# Mutating a nanobody against a sigma-70 region 2 domain protein

A binder for this site has to satisfy several kinds of chemistry at once. The target, an RNA polymerase sigma-70 region 2 domain-containing protein from Haliea sp., presents helices and loops in which aromatic and aliphatic side chains lie among arginines and lysines. Covering nonpolar surface is generally favorable, but charges and backbone groups that lose their water need new partners.

Target sequence: MSYYIDNMKFEELIGQFKSGDKSKEDELFGMFDTLIDRLMLSFKFKVDHEEAKQECFLLILKVLNNFNRDSGQAFNYFTTVILNNLRLLYSKAKKYNEKMDNYKAIKSGNYIPSSAPTDPL

Starting nanobody: EVQLQASGGGLVQPGGSLRLSCAASGITSSFPIMSWYRQAPGKQREVVATILDEDLPDYQDSVEGRFTISRDMAKNTVYLQMNSLKPEDTAVYFCNALEIGGNGKDYWGQGTQVTVSS

Backbone model:
């Protein structure tokens, strides 16, 4: 009960799926769903949660064939993939919000340009 | 085995401050995500603040601007600085660490009571 992903079971299901045995694919993708949900429960970032989840699934499908025993534990591999994607999405949202705040300040006449290296508006 | 020990709770008046700490021991793997959760009587446990490594804090809307999460990787300790406390912040606060290695374990500390009352 302390595990939200059993790595031995996870690797077993991945191996079956990659070998062409699709008989337990619903169980496998349920484990990916659980992993994504657990990671996203920890974060309240400023992107559409359903869209972010769909992007994580697409990325998992894209990299699934690259996973093998040389990649380390499946849990660590796919957690890293998901966290890197969430980092990217969060960084994009932060940059977008910063651009919108600067734009609003310029329209109101309150913008004071930062000395940080950024492109001008 | 990883153990989390939370401390710093107490009774404080509205507008007051408290600083929670959670020290992790027995670490044999990576914990990129550490969080503070809280549970008020009769309510579900909810995430309050989360930090990825040392540089991506994320906050529940109701505490943003008042609470600050920070982390000392050398001491394996996460902190929650709680300012401008309100009665609705009254809850048992729990720290959580999400292990990336192994079998995907959540680790939970014992709760520390925070009571905001006049």
């Amino acid at each position: 009960m302390s595990y939200y992903i059993d790595n031995m079971k996870f690797e077993e299901l991945i191996g079956q799926f990659k070998s062409g045995d699709k008989s337990k694919e619903d169980e496998l993708f349920g484990m990916f769903d659980t992993l994504i949900d657990r990671l996203m429960l920890s974060f309240k970032f400023k992107v559409d949660h359903e869209e972010a989840k769909q992007e994580c699934f697409l990325l998992i499908l894209k990299v699934l064939n690259n996973f093998n025993r040389d990649s380390g534990q499946a849990f660590n591999y796919f957690t890293t993939v998901i966290l890197n994607n969430l980092r990217l999405l969060y960084s994009k949202a932060k940059k977008y919000n910063e651009k919108m705040d600067n734009y609003k300040a310029i329209k109101s006449g309150n913008y004071i340009p930062s000395s940080a290296p950024t492109d001008p508006l | 085995e990883v153990q989390l020990q939370a401390s710093g709770g107490g009774l404080v008046q509205p507008g007051g401050s408290l600083r929670l700490s959670c020290a992790a021991s027995g670490i044999t793997s990576s914990f990129p995500i550490m969080s503070w959760y809280r549970q008020a009587p009769g309510k579900q446990r909810e995430v309050v603040a989360t930090i990825l490594d040392e540089d991506l804090p994320d906050y529940q809307d109701s505490v943003e601007g008042r609470f600050t999460i920070s982390r000392d990787m050398a001491k394996n300790t996460v902190y929650l600085q709680m300012n401008s406390l309100k009665p609705e912040d009254t809850a048992v606060y729990f720290c959580n660490a999400l292990e990336i290695g192994g079998n995907g374990k959540d680790y939970w500390g014992q709760g520390t009571q925070v009571t905001v009352s006049s």

All structures and binding outcomes here come from a model, and none has been measured.

At the start, the nanobody's CDR1 and CDR2 loops gather around target F43 and R87, while CDR3 reaches target Y3, Y4, R38 and T79. Each mutant is made from, and compared with, the parent, meaning the best design so far. Residues belong to the nanobody unless identified as the target's.

## D55Q/I100V

D55Q/I100V is predicted to weaken binding, so the parent stays. In CDR2, D55 only grazes target R87, while I100 in CDR3 rests against target N76 and T79. The mutations remove a negative charge and shorten a nonpolar side chain. Either could matter, but the model cannot place the mutant reliably.

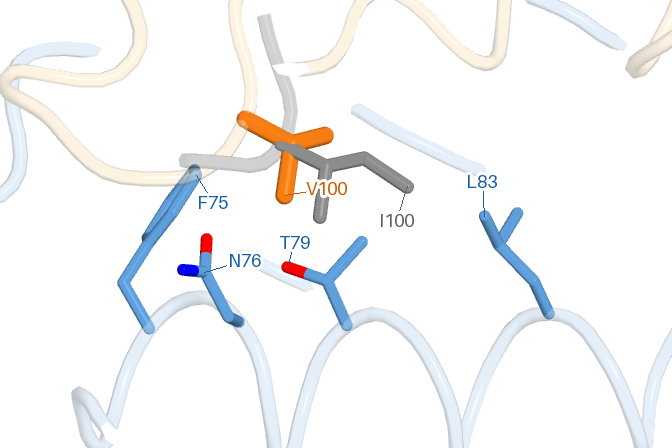
I100V near target F75, N76, T79 and L83, with the old side chain gray, the new one orange and target residues blue. Throughout, dashed lines are the polar contacts of just the one model drawn; a bond that most other predictions lack is treated as absent in the text.

## L56F/N103G

L56F/N103G is predicted to strengthen binding and becomes the parent. In CDR2, F56 keeps leucine's contacts with target R87 and Y90 and adds target F43 and F45, plausibly because a broad ring suits this aromatic cluster.

In CDR3, N103 lies against target Y3 and hydrogen-bonds to the backbone of target N7. G103 instead pairs its backbone with that of target Y4 and I5, perhaps helped by glycine's conformational freedom. D106 also gains a hydrogen bond to target Y4. The benefit cannot be assigned to either mutation alone.

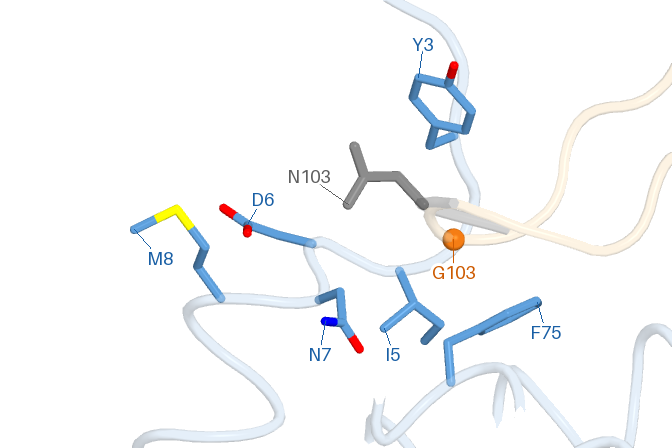
N103G beside target Y3, I5, N7 and F75.

## P57W/D106Y

By the model, P57W/D106Y is far less likely to bind. The backbone of P57 in CDR2 hydrogen-bonds to target Y90, and D106 in CDR3 engages target Y4 while forming a salt bridge with target R38. No dependable complex emerges for the mutant. Tyrosine cannot supply aspartate's charge, and losing proline may loosen CDR2.

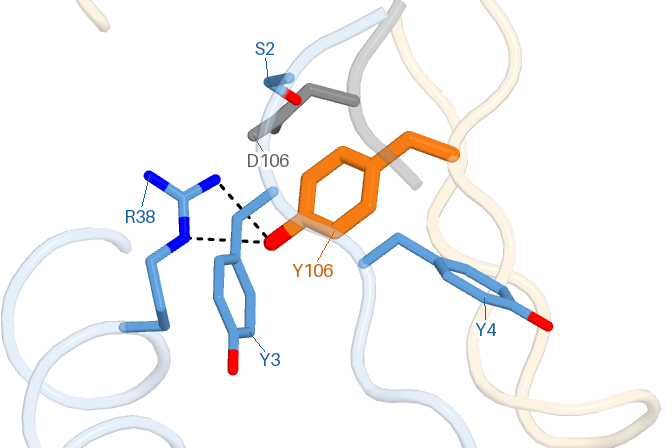
D106Y with target S2, Y3, Y4 and R38.

## F56L/G104D

F56L/G104D is predicted to diminish binding sharply. Leucine withdraws the ring from the target's aromatic cluster, and aspartate adds a charged side chain where G104 in CDR3 pairs with the backbone of target Y4. Both loops may suffer, although the mutant's placement is too uncertain to tell.

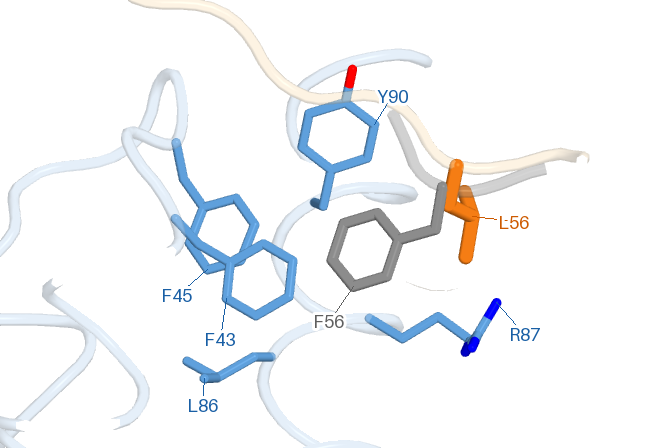
F56L laid onto the parent's pose, among target F43, F45, R87 and Y90.

## T50M/G103L

T50M/G103L is predicted to be very damaging. T50 in CDR2 touches target S42 and F43 and hydrogen-bonds to the backbone of that serine. Methionine is longer and lacks a hydroxyl, while leucine at 103 may disturb the pairing with target Y4 and I5. The model offers no trustworthy structure in which to check either idea.

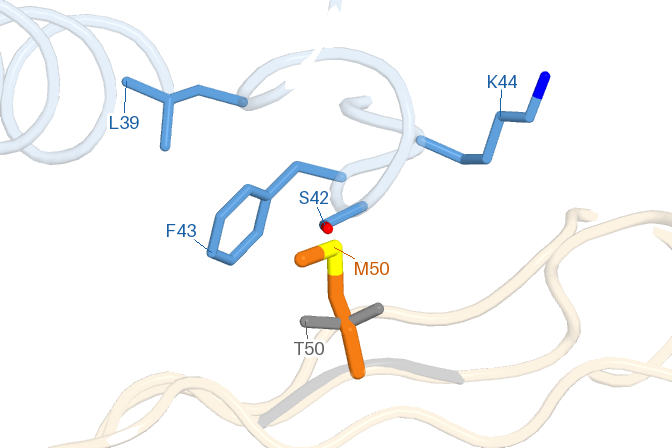
T50M laid onto the parent's pose, near target L39, S42, F43 and K44.

## I33L/D53Q

I33L/D53Q is predicted to be tolerated, with about no change, and the parent is kept. In CDR1, leucine covers target F43 and L83 as isoleucine does. In CDR2, Q53 gives up the salt bridge to target R87, and D58 no longer rests against target K44. The salt bridge appears dispensable, perhaps because water competes well for these charges.

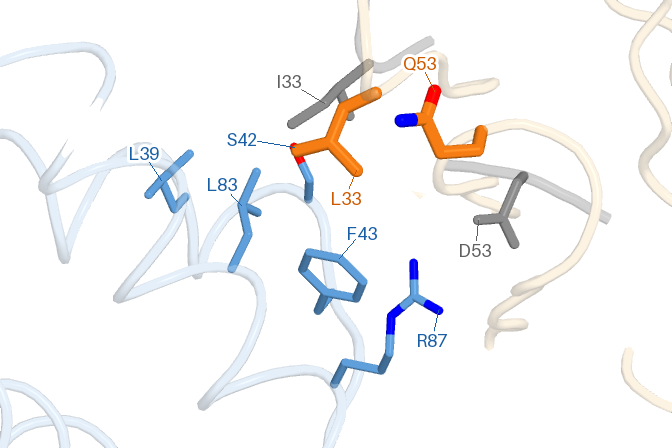
I33L and D53Q with target S42, F43, L83 and R87.

## G103L/G104S

A large loss of binding is predicted for G103L/G104S. The parent's glycines hydrogen-bond to the target backbone at Y4 and I5, whereas the mutant has no well-defined placement. Leucine and serine carry the same backbone groups, so the likely trouble is that their side chains crowd the site or change the loop's shape.

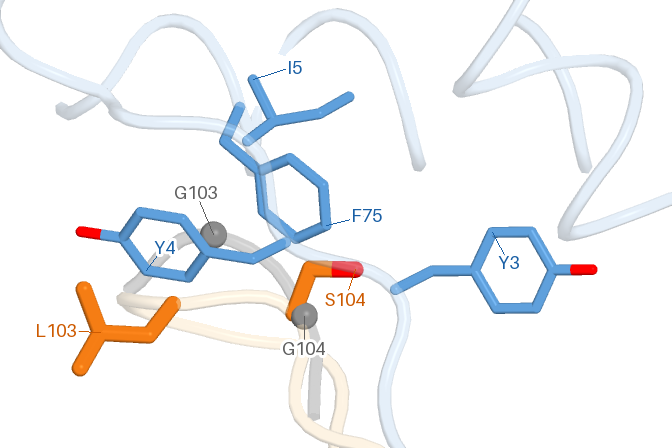
G103L and G104S beside target Y3, Y4, I5 and F75.

## D58S/I100L

D58S/I100L is predicted to boost binding, and both mutations are carried forward. D58 in CDR2 lies along target F43, K44 and F45, hydrogen-bonding to that loop's backbone. The smaller, neutral serine instead touches target F45 and Y90. L100 preserves the contact with target T79.

Elsewhere, Y37 now meets target L41, and D61 meets target K46. The nanobody may be settling into a broader fit that outweighs the lost hydrogen bonds, but each mutation's share is unknown.

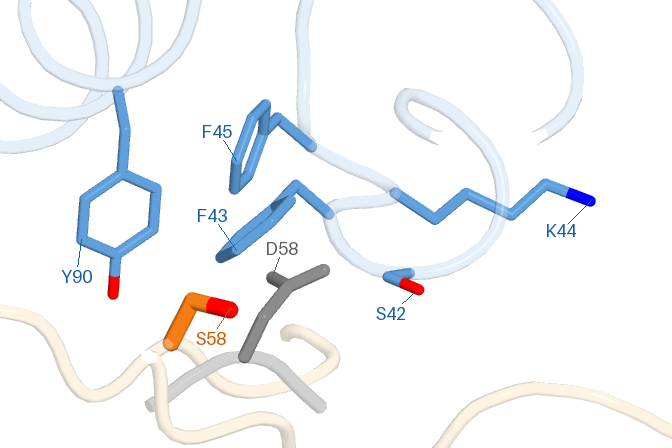
D58S near target F43, K44, F45 and Y90.

## L52M/G104R

L52M/G104R is predicted to weaken binding greatly. In the parent, L52 in CDR2 touches target F43, and G104 pairs with target Y4. The mutant docks differently, with M52 against target Y96, K99, M100 and Y103, and R104 against target Y111. These new contacts apparently do not make up for the original arrangement.

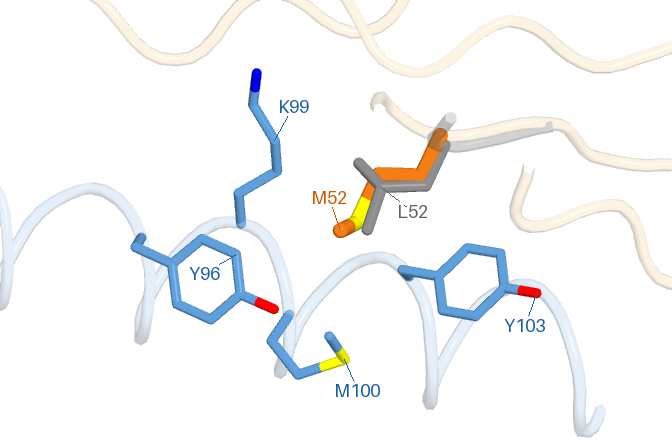
L52M near target Y96, K99, M100 and Y103, with the parent laid onto the new pose.

## L98F/G103Y

The model makes L98F/G103Y less likely to bind. In CDR3, L98 contacts target Y4 and R38, whereas F98 contacts target R38 and L39. Y103 leans on target Y4 but forfeits glycine's backbone hydrogen bonds. Also lost are T50's contact with target F43, K105's with target Y3 and D106's hydrogen bond to target Y4. The added bulk seems to be accommodated at its neighbors' expense.

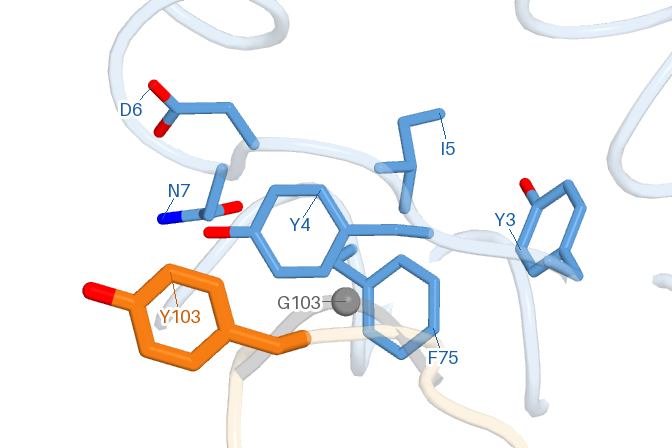
G103Y beside target Y3, Y4, I5 and N7.

## I33V/F56P

I33V/F56P is predicted to be severely damaging. Valine shortens the side chain that reaches target F43 and L83. Proline removes the aromatic ring lying against target F43, R87 and Y90, and it restricts the backbone. Poorer nonpolar coverage is a reasonable inference, though the mutant's contacts remain unresolved.

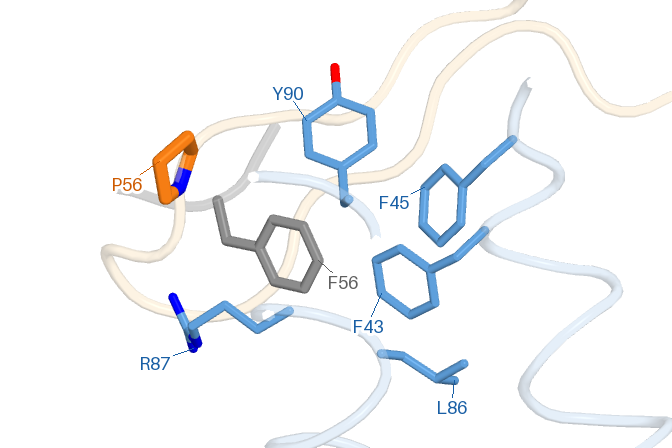
F56P laid onto the parent's pose, among target F43, F45, R87 and Y90.

## S35D/S58M

With S35D/S58M, predicted binding falls steeply. S35 in CDR1 just brushes target S42, and S58 sits against target F45 and Y90. Aspartate may bury an unpaired charge, and methionine may need more room than is available. Without a reliable complex, neither explanation can be singled out.

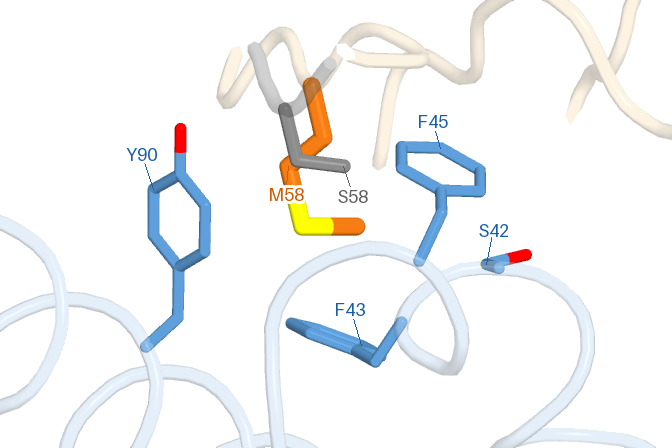
S58M with target S42, F43, F45 and Y90.

## D55E/F56L

D55E/F56L is much less likely to bind, by the model. E55 keeps the negative charge but loses aspartate's marginal contact with target R87. L56 still touches that arginine, yet lets go of target F43 and Y90. A new contact between L100 and target F75 does not compensate. The missing ring is the likelier cause, although this pair does not isolate it.

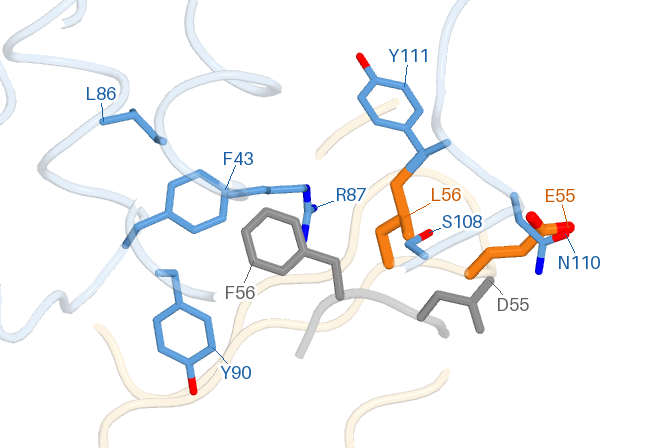
F56L and D55E with target F43, L86, R87 and Y90.

## T50M/L98Y

T50M/L98Y is predicted to diminish binding greatly. Methionine again removes the hydroxyl next to the backbone of target S42, and tyrosine puts a large ring where leucine fits against target Y4 and R38. Crowding at either site could explain why the model settles on no clear binding mode.

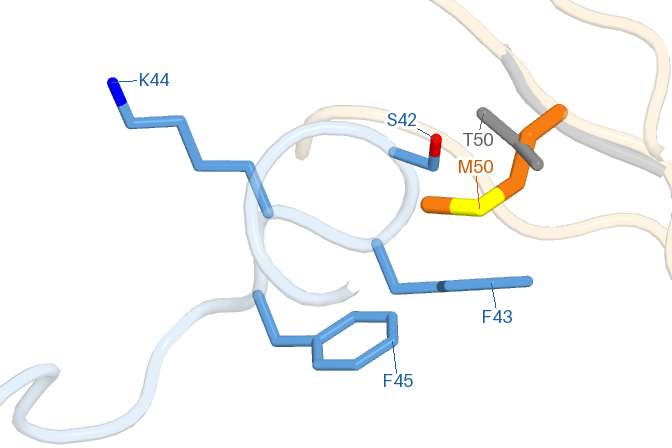
T50M laid onto the parent's pose, beside target S42, F43, K44 and F45.

## S35F/G103P

For S35F/G103P, the prediction is much weaker binding. Phenylalanine adds considerable bulk near target S42. Proline lacks the backbone NH and flexibility of glycine, so it probably suits the pairing with target Y4 and I5 poorly. The mutant cannot be positioned with any certainty.

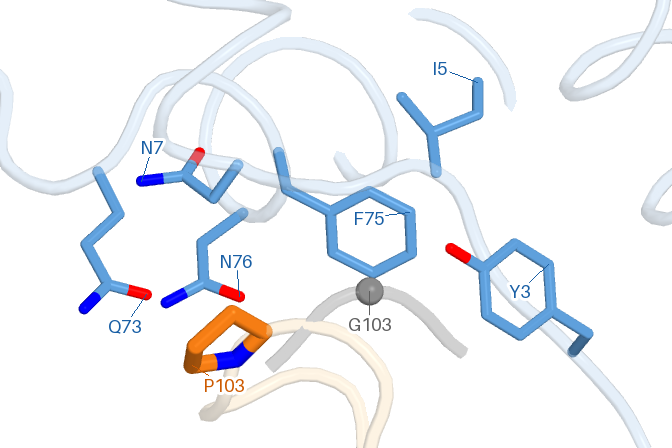
G103P near target Y3, I5, N7 and F75.

## F31I/E54N

F31I/E54N is predicted to be advantageous and becomes the parent. Neither position 31 in CDR1 nor 54 in CDR2 holds a steady target contact, before or after, so direct contacts do not explain the gain.

The changes appear elsewhere. In the framework, Y37 trades its packing against target L41 for a hydrogen bond to that residue's backbone, E46 forms a salt bridge with target K44, and V47 meets target F43. Meanwhile T50 loses target F43, and D53 loses its salt bridge to target R87. An indirect effect on loop shape is possible.

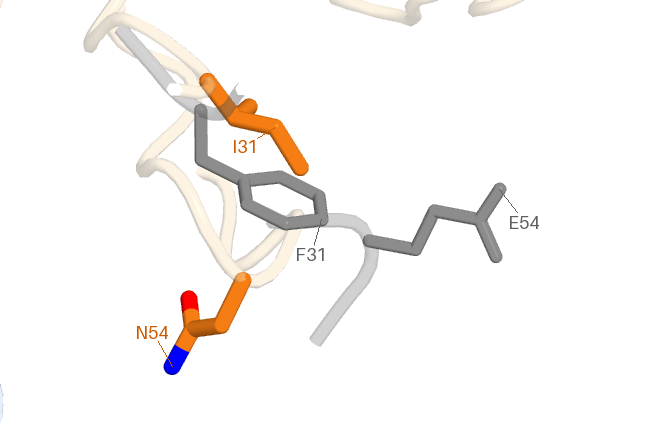
E54N and F31I, with the parent laid onto the new pose and no target residue close enough to draw.

## F56L/G104S

F56L/G104S is predicted to be highly damaging. In this parent, F56 lies against target R87 and Y90, and G104 still pairs with target Y4. The mutant yields no credible complex. Even serine may be too much at 104, but the simultaneous loss of the ring prevents a firm conclusion.

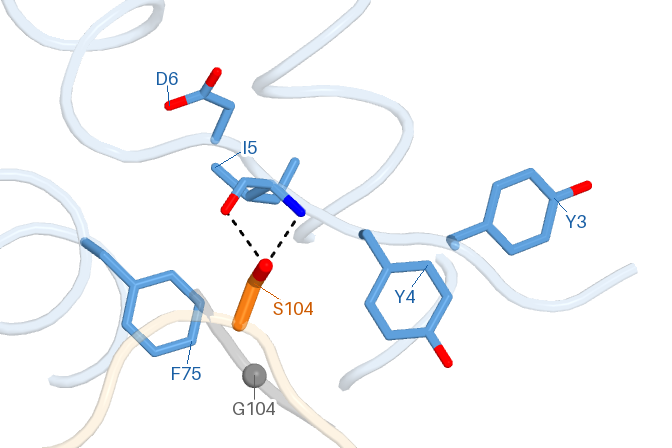
G104S beside target Y3, Y4, I5 and F75.

## G102L/G104Y

G102L/G104Y leaves the nanobody far less likely to bind, by the model. G102 in CDR3 only skims target Y3, I5, N7 and Q73, close to where G104 bonds to the target backbone. Large side chains could obstruct this approach, though the new contacts cannot be established.

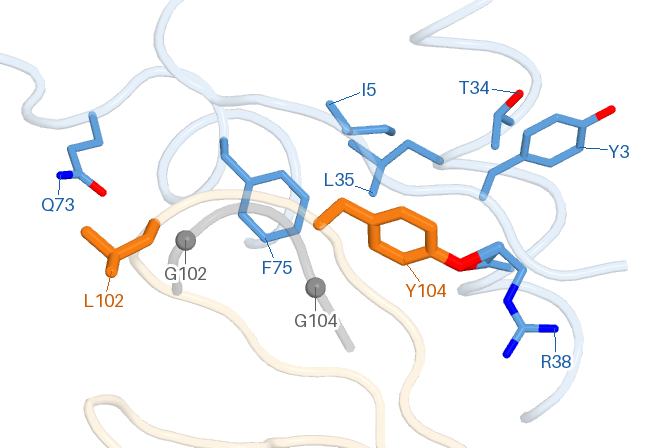
G104Y and G102L with target Y3, I5, R38, Q73 and F75.

## N96R/L98V

N96R/L98V is predicted to weaken binding markedly, and the parent stays. N96 in CDR3 hydrogen-bonds to target R38, whereas R96 only grazes target R38, L41 and S42. The shorter V98 loses target R38 and scarcely reaches target Y4. In the framework, E46 loses its salt bridge, while V47 and Q60 move from target F43 and K44, respectively, to target F45. Repulsion between arginines and looser packing may both contribute.

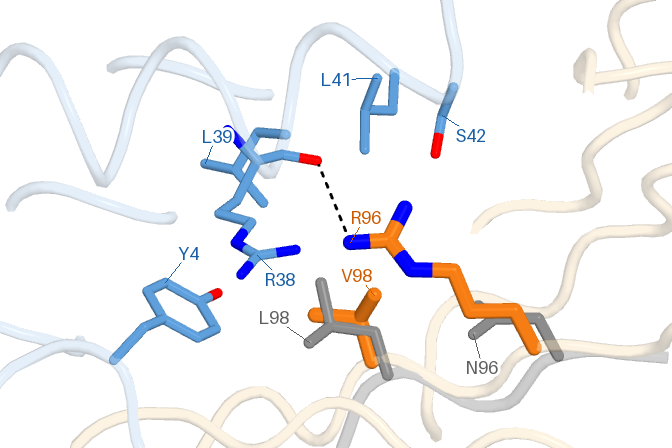
L98V and N96R with target Y4, R38, L41 and S42.

## The resulting design

The best design is F31I/E54N/L56F/D58S/I100L/N103G. It is predicted to bind far better than the starting nanobody, with moderate confidence in the modelled interface.

Final sequence: EVQLQASGGGLVQPGGSLRLSCAASGITSSIPIMSWYRQAPGKQREVVATILDNDFPSYQDSVEGRFTISRDMAKNTVYLQMNSLKPEDTAVYFCNALELGGGGKDYWGQGTQVTVSS

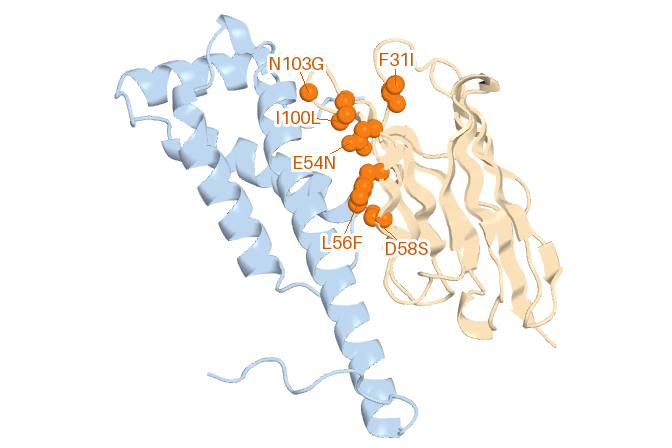
The whole final complex, with the target pale blue, the binder pale orange and side chains that differ from the start as orange spheres.

## What this target wants from a binder

Because the mutations come in pairs, preferences at single positions are inferences. In CDR3, the predictions favor glycines at 103 and 104, whose backbones pair with the target's N-terminal loop. Around target R38, they favor a neutral hydrogen-bonding side chain at 96, a medium aliphatic one at 98 and a negative charge at 106.

Around target F43, R87 and Y90, the predictions favor an aromatic ring at 56, a small neutral residue at 58, leucine at 52, and isoleucine or leucine at 33. Threonine at 50 supplies a hydrogen bond to target S42, with a small serine at 35 nearby. The framework also carries part of the modelled interface, through Y37, V47 and salt bridges from E46 and E64 to target K44 and K94, whereas the charge at 53 appears optional.

The predictions argue against adding side chains to the CDR3 glycines, removing the ring at 56, resizing L98, enlarging residues 35 and 50, or placing a positive charge beside target R38.